# Fitting a minibinder to the helical face of ATP synthase subunit delta

The surface covered here belongs to ATP synthase subunit delta from the Bacteroidota/Chlorobiota group. It is formed by two helical stretches, where lysines and arginines mingle with nonpolar side chains and a few glutamates.

Target sequence: MLSSKASRRYATALLKIAVENKSVDTVIADIGVMKATFDGSKELILILGNPIVRKEKKLSVLTELFRSRVGKTTWKLIELMAEKDRLALLPGMASDYIRQHNLYAGILEVQITSAFDLDDDQRKNLLAMLAKTTGKKIQAAFMTNPDLRGGVVVRIEDTVIDGSVKHKLEQLQQTMYRTAV

Starting 67-residue minibinder: SNEYLEDVIEAKENLEAVYEEIFGEDADEGDDSDERIKEKLKKIADAEFEYDDAIERYEEYLEEEAQ

A model of the two together, with the target as the first chain:
């Protein structure tokens, strides 16, 4: 997802207002809906990035897609970005918001890939190990890749983390890679 | 004094003043109208952009001095 300094600033403004309004849970849910829609539609991203498309048309499309599915704080940011002719930044703002929200909430998003499907106990144990090692709440997507020779690969989703967390994850991953789950 | 650096300092001070206005001890809490939410978002975003713009001008000045 495209990111810029400008998209980060809109994401920062939204998070600060969501914290002040005590709507953090609502706004992250709104952004999640939007991000899933952007990830599923290259056409929408192209429309938002097309300078020939008028901002009123872009806003009309966004209204049909999101107005009934997002809360007032999220919608007011979209309107502000439309007024500034900056709707092209909206997909990047959604990604930046999730990153900033995860830092605020102490959440680490990870991708866990294994050679075989993990059963419920194996998943629970891996999540507990990741949480203990990182000190973070873990949100994981589990995937299977038969081409792995064994073990588990843990990948961090688009997050700027401090070096101590990154180092701890690298140590844990080497241990998990050597050991069959 | 360096005019570009002074602009960065001023923009940062303005951003902090906007944060204090919106989130400070005397700031209104609770039920915001739709228009007030948009005003708060706009004030924060504008101040953030002004700070970024000042930093960019200062960085460009430093690069030109290095040539």
């Amino acid at each position: 997802m495209l990111s810029s300094k400008a998209s980060r600033r809109y994401a920062t403004a939204l998070l600060k207002i969501a914290v002040e309004n005590k709507s953090v849970d609502t706004v992250i849910a709104d952004i999640g809906v939007m991000k899933a829609t952007f990830d599923g539609s290259k056409e929408l991203i192209l429309i938002l990035g097309n300078p020939i498309v008028r901002k009123e048309k872009k806003l009309s499309v966004l209204t049909e897609l999101f107005r009934s599915r997002v809360g007032k704080t999220t919608w007011k940011l979209i309107e502000l970005m439309a007024e500034k002719d900056r709707l092209a930044l909206l997909p990047g703002m959604a990604s930046d918001y999730i990153r900033q929200h995860n830092l605020y909430a102490g959440i680490l998003e990870v991708q866990i890939t294994s050679a075989f499907d993990l059963d419920d106990d194996q998943r629970k144990n891996l999540l507990a190990m990741l949480a203990k090692t990182t000190g973070k709440k873990i949100q994981a997507a589990f995937m299977t890749n038969p081409d792995l020779r064994g073990g588990v690969v843990v990948r961090i989703e688009d997050t700027v983390i401090d070096g101590s967390v990154k180092h701890k994850l690298e140590q844990l991953q080497q241990t998990m890679y050597r050991t069959a789950v | 004094s360096n005019e570009y650096l002074e602009d960065v300092i001023e923009a940062k001070e303005n951003l902090e003043a906007v944060y204090e206005e919106i989130f400070g001890e005397d700031a209104d809490e609770g039920d915001d109208s739709d228009e007030r939410i948009k005003e708060k978002l706009k004030k924060i975003a504008d101040a953030e952009f002004e700070y970024d713009d000042a930093i960019e001008r200062y960085e460009e000045y430093l690069e030109e001095e290095a040539q």

All structures here are computed, and every binding effect is a prediction rather than a measurement. Each variant is built on, and compared with, the incumbent: the best design so far.

## I22L + D34E + E48A

Does the model tolerate I22L + D34E + E48A without losing affinity? No, predicted affinity falls. The first mutation lies in binder helix 1, the others in helix 2. Neither the starting design nor this variant docks convincingly, so contacts cannot explain the drop.

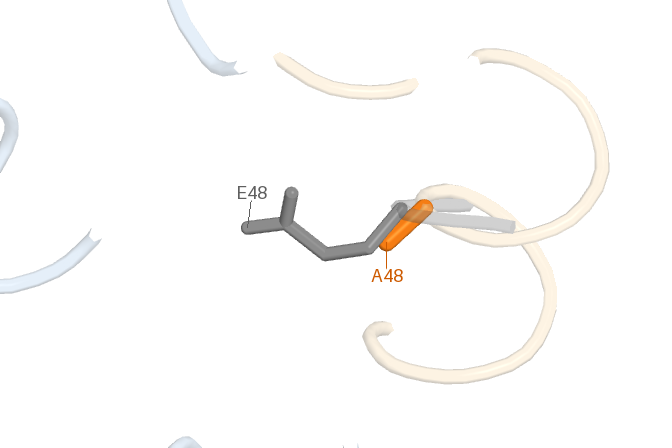
Overlay at E48A, with no target residue near enough to draw; close-ups show old side chains in gray, new ones in orange and target residues in blue. The close-ups each come from a single predicted structure, whose polar contacts are dashed; the text goes by what most predictions agree on, which may be fewer bonds.

## Y19F + L41Q

After Y19F + L41Q, does predicted binding go down? Yes, it does. Helix 1 loses a hydroxyl, and helix 2 trades a leucine for a polar amide. Losing nonpolar surface may hurt, but the placement remains too uncertain to say.

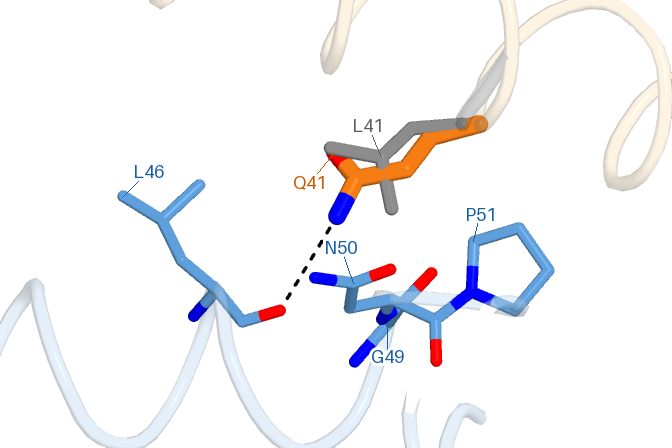
Overlay at L41Q, with target L46, G49, N50 and P51.

## I37N + I44V + E48K

What is the computed outcome of I37N + I44V + E48K? A reduction in binding. On helix 2, one isoleucine turns polar, another shrinks and a charge reverses. With no reliable complex, the effects cannot be separated.

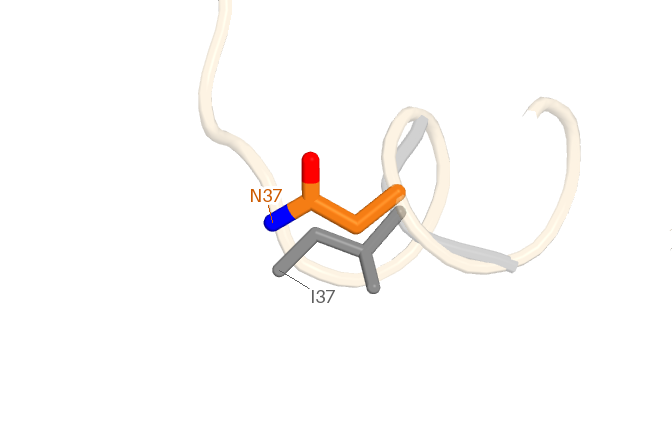
Overlay at I37N, with no target residue within drawing range.

## D32A + D34P + E48R

Is D32A + D34P + E48R an upgrade over the incumbent? No, it is a predicted downgrade. Three acids disappear from the loop and helix 2, which might be unhelpful against a basic surface, though the docking is still unresolved.

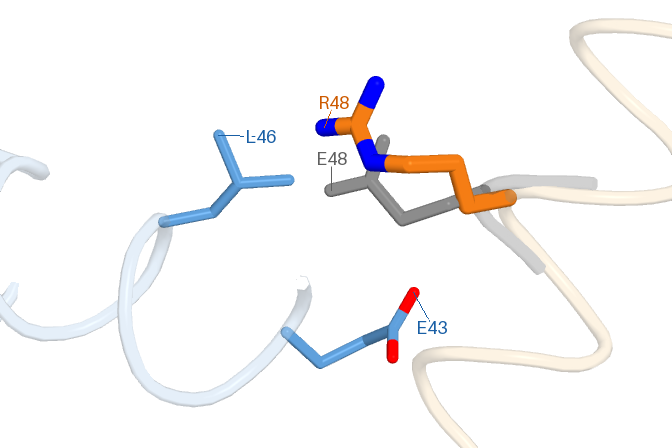
Overlay at E48R, with target E43 and L46.

## K42W

Does K42W do anything to modelled binding? Not really, it is about neutral. Replacing this helix 2 lysine with a bulky aromatic removes a positive charge, yet the binder still finds no dependable position.

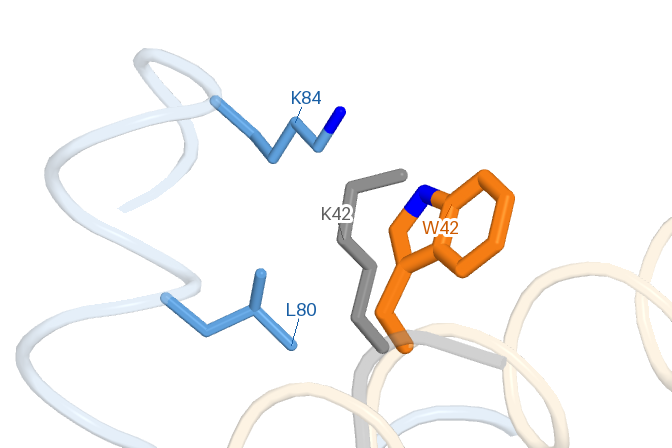
K42W with target L80 and K84.

## F49Y

How does predicted binding shift with F49Y, if at all? It shifts downward. The mutation adds only a hydroxyl to a helix 2 ring, and there are no trustworthy contacts to show why that costs anything.

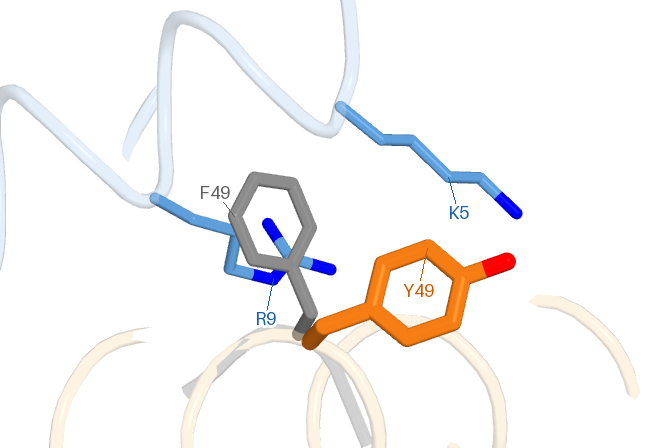
Overlay at F49Y, with target K5 and R9.

## K42E

Is K42E tolerated without loss of predicted affinity? Yes, and it even improves. The binder now has a well-defined pose, with E42 resting against target L80 and K84 and forming a salt bridge to K84.

The original lysine may have repelled K84. Since tryptophan did not help here, supplying a negative charge seems to matter beyond removing the positive one. K42E joins the incumbent.

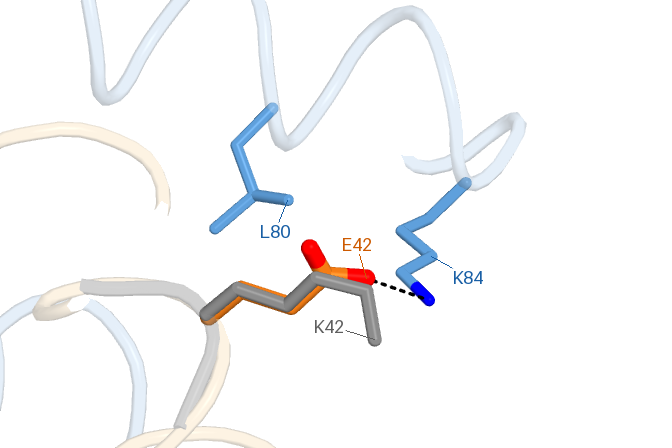
K42E with target L80 and K84.

## E42F + I44Y + D46K

Does E42F + I44Y + D46K send modelled binding down? Yes, sharply, and the pose becomes uncertain. All three sit on helix 2. Phenylalanine cannot keep E42's salt bridge to target K84, and lysine replaces an aspartate that grazed that same residue. Tyrosine may also be too large where I44 nestled against target A13 and I17.

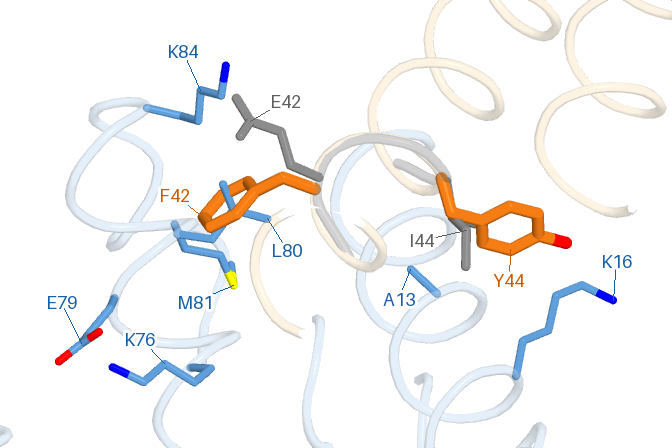
Overlay at E42F + I44Y, with target residues including A13, K16, L80 and K84.

## E42L + F49P + D52Y

What comes of E42L + F49P + D52Y? A large reduction in predicted binding, with no clear docking left. The acids that paired with target K84 and R9 are both gone. So is the F49 ring, which lay against target A6, R9, Y10 and R86, and its proline replacement could distort helix 2. Any of these might contribute.

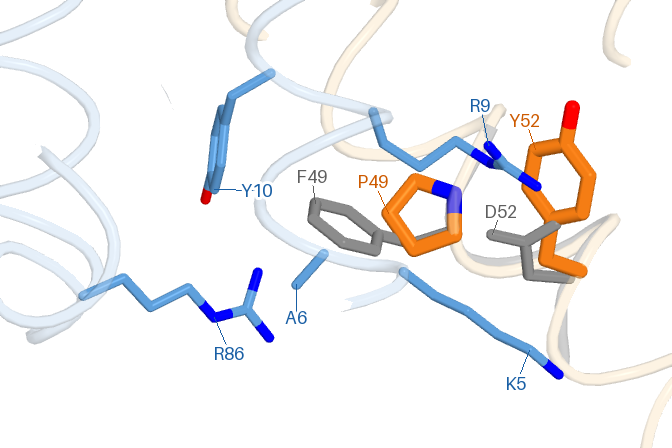
Overlay at F49P + D52Y, with target K5, A6, R9, Y10 and R86.

## E48K + E65Q

Is E48K + E65Q an upgrade? Yes, the model predicts a large one. On helix 2, E48 formed a salt bridge with target R9, whereas K48 lies against R9 and T12, close to the like charge of R8. Position 65 makes no lasting target contact either way.

The local trade looks unfavorable, but other contacts change too. Binder D46 now pairs with R9, A45 packs against it, and K38 gains a salt bridge to target E79. Binder D32 is no longer near the like-charged target E20, while K40 loses contact with target I17.

This rearrangement may explain the gain, though neither mutation is tested alone, and E48K earlier appeared in a losing combination. Both carry forward.

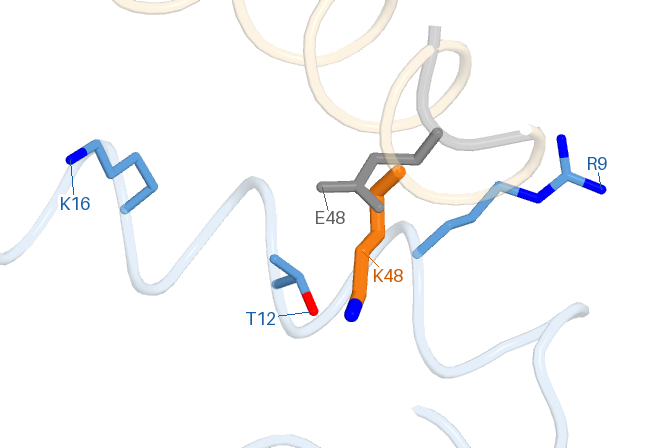
E48K with target R9, T12 and K16.

## I37L

Does I37L change predicted binding at all? Not appreciably. Leucine meets the same target K72, T73 and K76 as isoleucine, suggesting that either shape suits this helix 2 position. Binder K38 exchanges its salt bridge to target E79 for packing against K76. The incumbent stays.

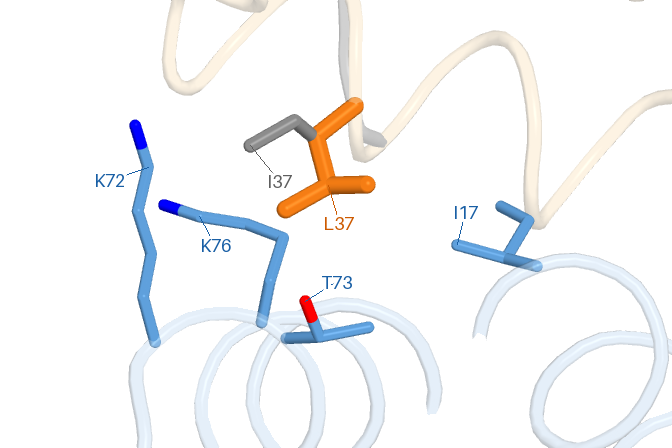
Overlay at I37L, with target I17, K72, T73 and K76.

## E25P + I37L

Which way does E25P + I37L move computed binding? It stays about level. Loop position 25 makes no sustained target contact as glutamate or proline, and binder L37 and K38 behave as in the previous variant. Neither mutation is adopted.

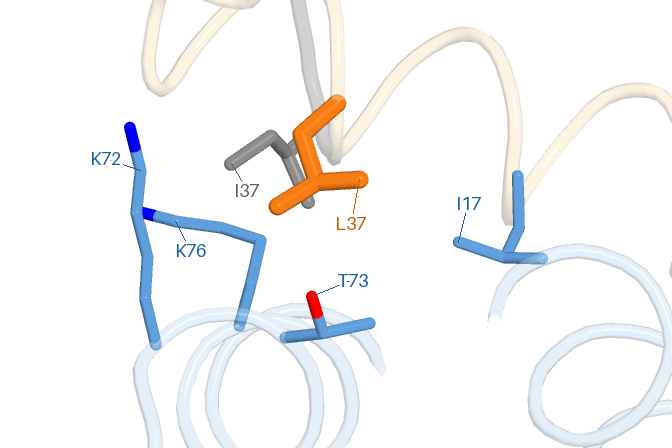
I37L with target I17, K72, T73 and K76.

## A45E + K48F + D52A

Can the binder take A45E + K48F + D52A and keep its predicted affinity? No, it loses a great deal, along with its defined pose. A45 sat against target R9 and Y10, where glutamate may not fit. Also on helix 2, phenylalanine replaces the lysine lying along target R9 and T12, and alanine cannot maintain D52's salt bridge, now with target R8.

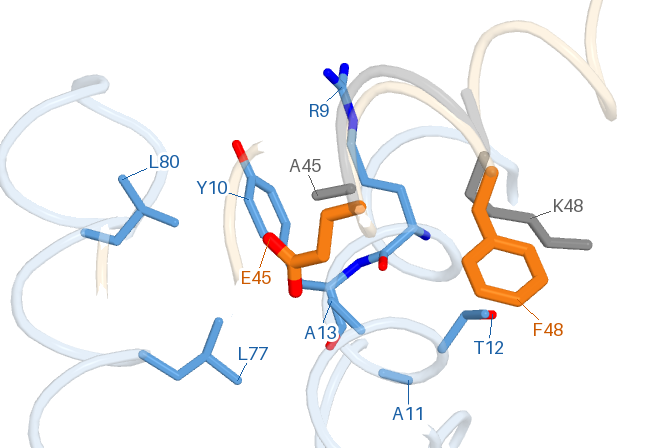
Overlay at A45E + K48F, with target residues including R9, Y10, T12 and A13.

## Y19R + A45L

After Y19R + A45L, is predicted binding lower? Yes, far lower, and the docking is unreliable. On helix 1, Y19 leaned on target K16, which arginine could repel. Leucine, though nonpolar, may overfill the space A45 occupied beside target R9 and Y10.

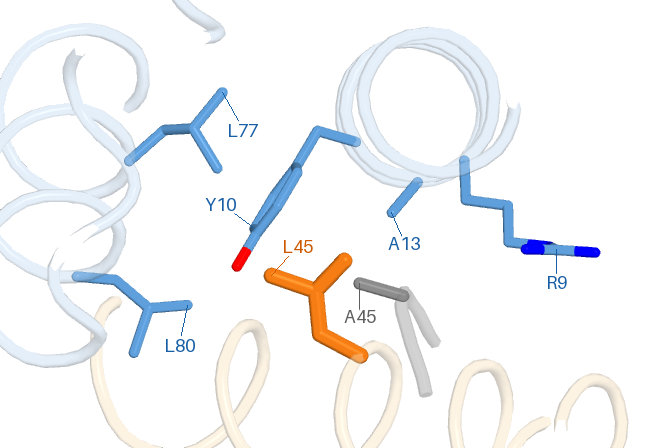
A45L with target R9, Y10, A13, L77 and L80.

## K38L + A45M + D46N

What does the model make of K38L + A45M + D46N? A steep fall in predicted binding, without a settled pose. Helix 2 loses the charges that linked K38 to target E79 and E83, and D46 to target R9.

Glutamate, leucine and methionine at position 45 have all accompanied large losses. That suggests limited room, although each came with other mutations.

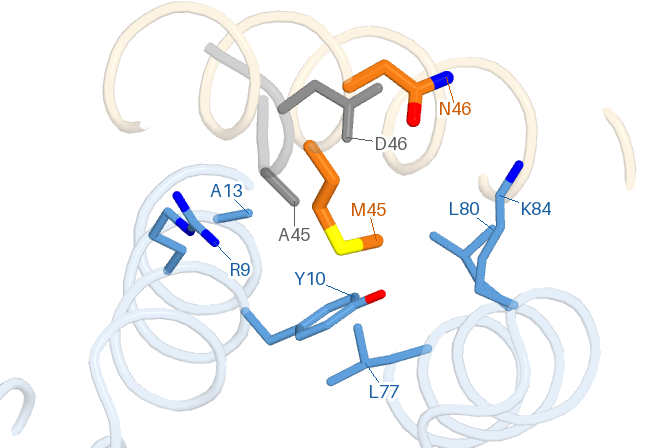
A45M + D46N with target residues including R9, Y10, L80 and K84.

## E10A + I22L + I37L

Does E10A + I22L + I37L beat the incumbent? Yes, it is a predicted upgrade. Binder L37 keeps target K72, T73 and K76 and now reaches I17 as well. K38 again swaps target E79 for K76.

Positions 10 and 22, on helix 1, have no consistent target contact before or after. Because I37L alone was neutral, they probably contribute indirectly, perhaps by stabilizing or repositioning the helices, but the contacts leave this open. All three are kept.

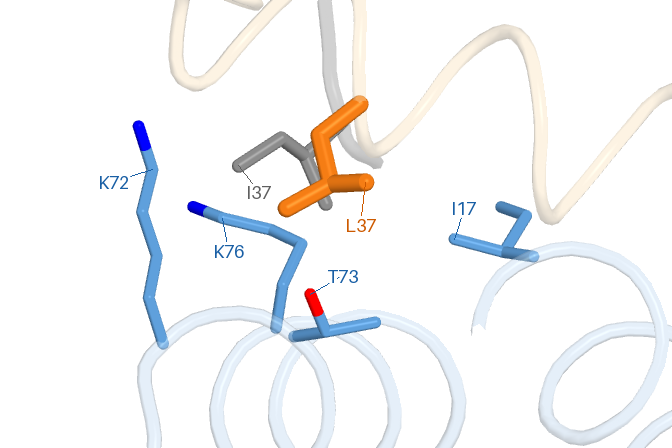
I37L with target I17, K72, T73 and K76.

## Y19T + F23R + D32L

How does binding shift with Y19T + F23R + D32L? Far downward, by prediction, although the pose survives. Binder T19 still touches target K16, and binder L15 joins it. R23 gains a salt bridge to target E20 but loses the contact F23 had with K16. In the loop, L32 preserves the backbone hydrogen bond to target K72.

The contacts hardly explain so large a drop. Losing two aromatic rings from helix 1 may outweigh the new charge pair.

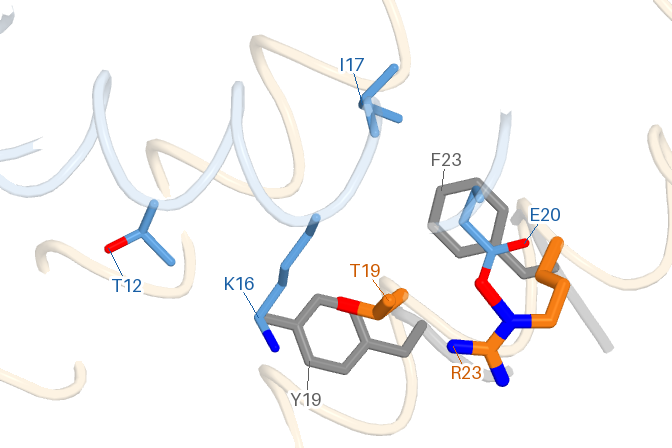
Y19T + F23R with target T12, K16, I17 and E20.

## What this target wants

The best design carries E10A + I22L + I37L + K42E + E48K + E65Q. It has a confidently modelled interface and is predicted to bind far better than the start.

Final sequence: SNEYLEDVIAAKENLEAVYEELFGEDADEGDDSDERLKEKLEKIADAKFEYDDAIERYEEYLEEQAQ

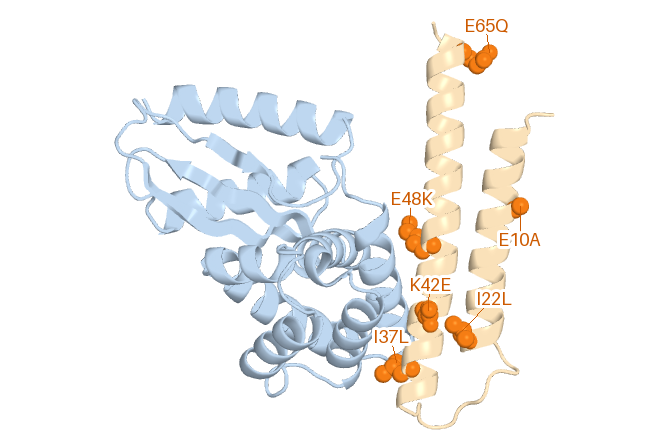
The final complex, with the target pale blue, the binder pale orange and side chains changed from the start as orange spheres.

The predictions favor a nonpolar stripe on binder helix 2. Leucine or isoleucine at 37, together with L41 and I44, covers target A13, I17, T73 and L77 and the neighboring lysines. Position 45 appears to need a small side chain beside target R9 and Y10, while F49 rests on K5 and R9. From helix 1, the rings of Y19 and F23 cover target K16.

Around this stripe, the models favor acids facing the target's basic residues. Binder E42, paired with target K84, has the clearest support from a single mutation. Binder D34 pairs with target K72 and K76, D46 with R9, D52 with R8, and D53 and E56 with K5. Some lysines have a place too: binder K38 meets target E83, and K48 lies along R9 and T12.

The predictions argue against enlarging position 45, putting proline at 49, stripping the paired charges or replacing the helix 1 aromatics. Those warnings all come from combined mutations, so the blame on any one position remains an inference.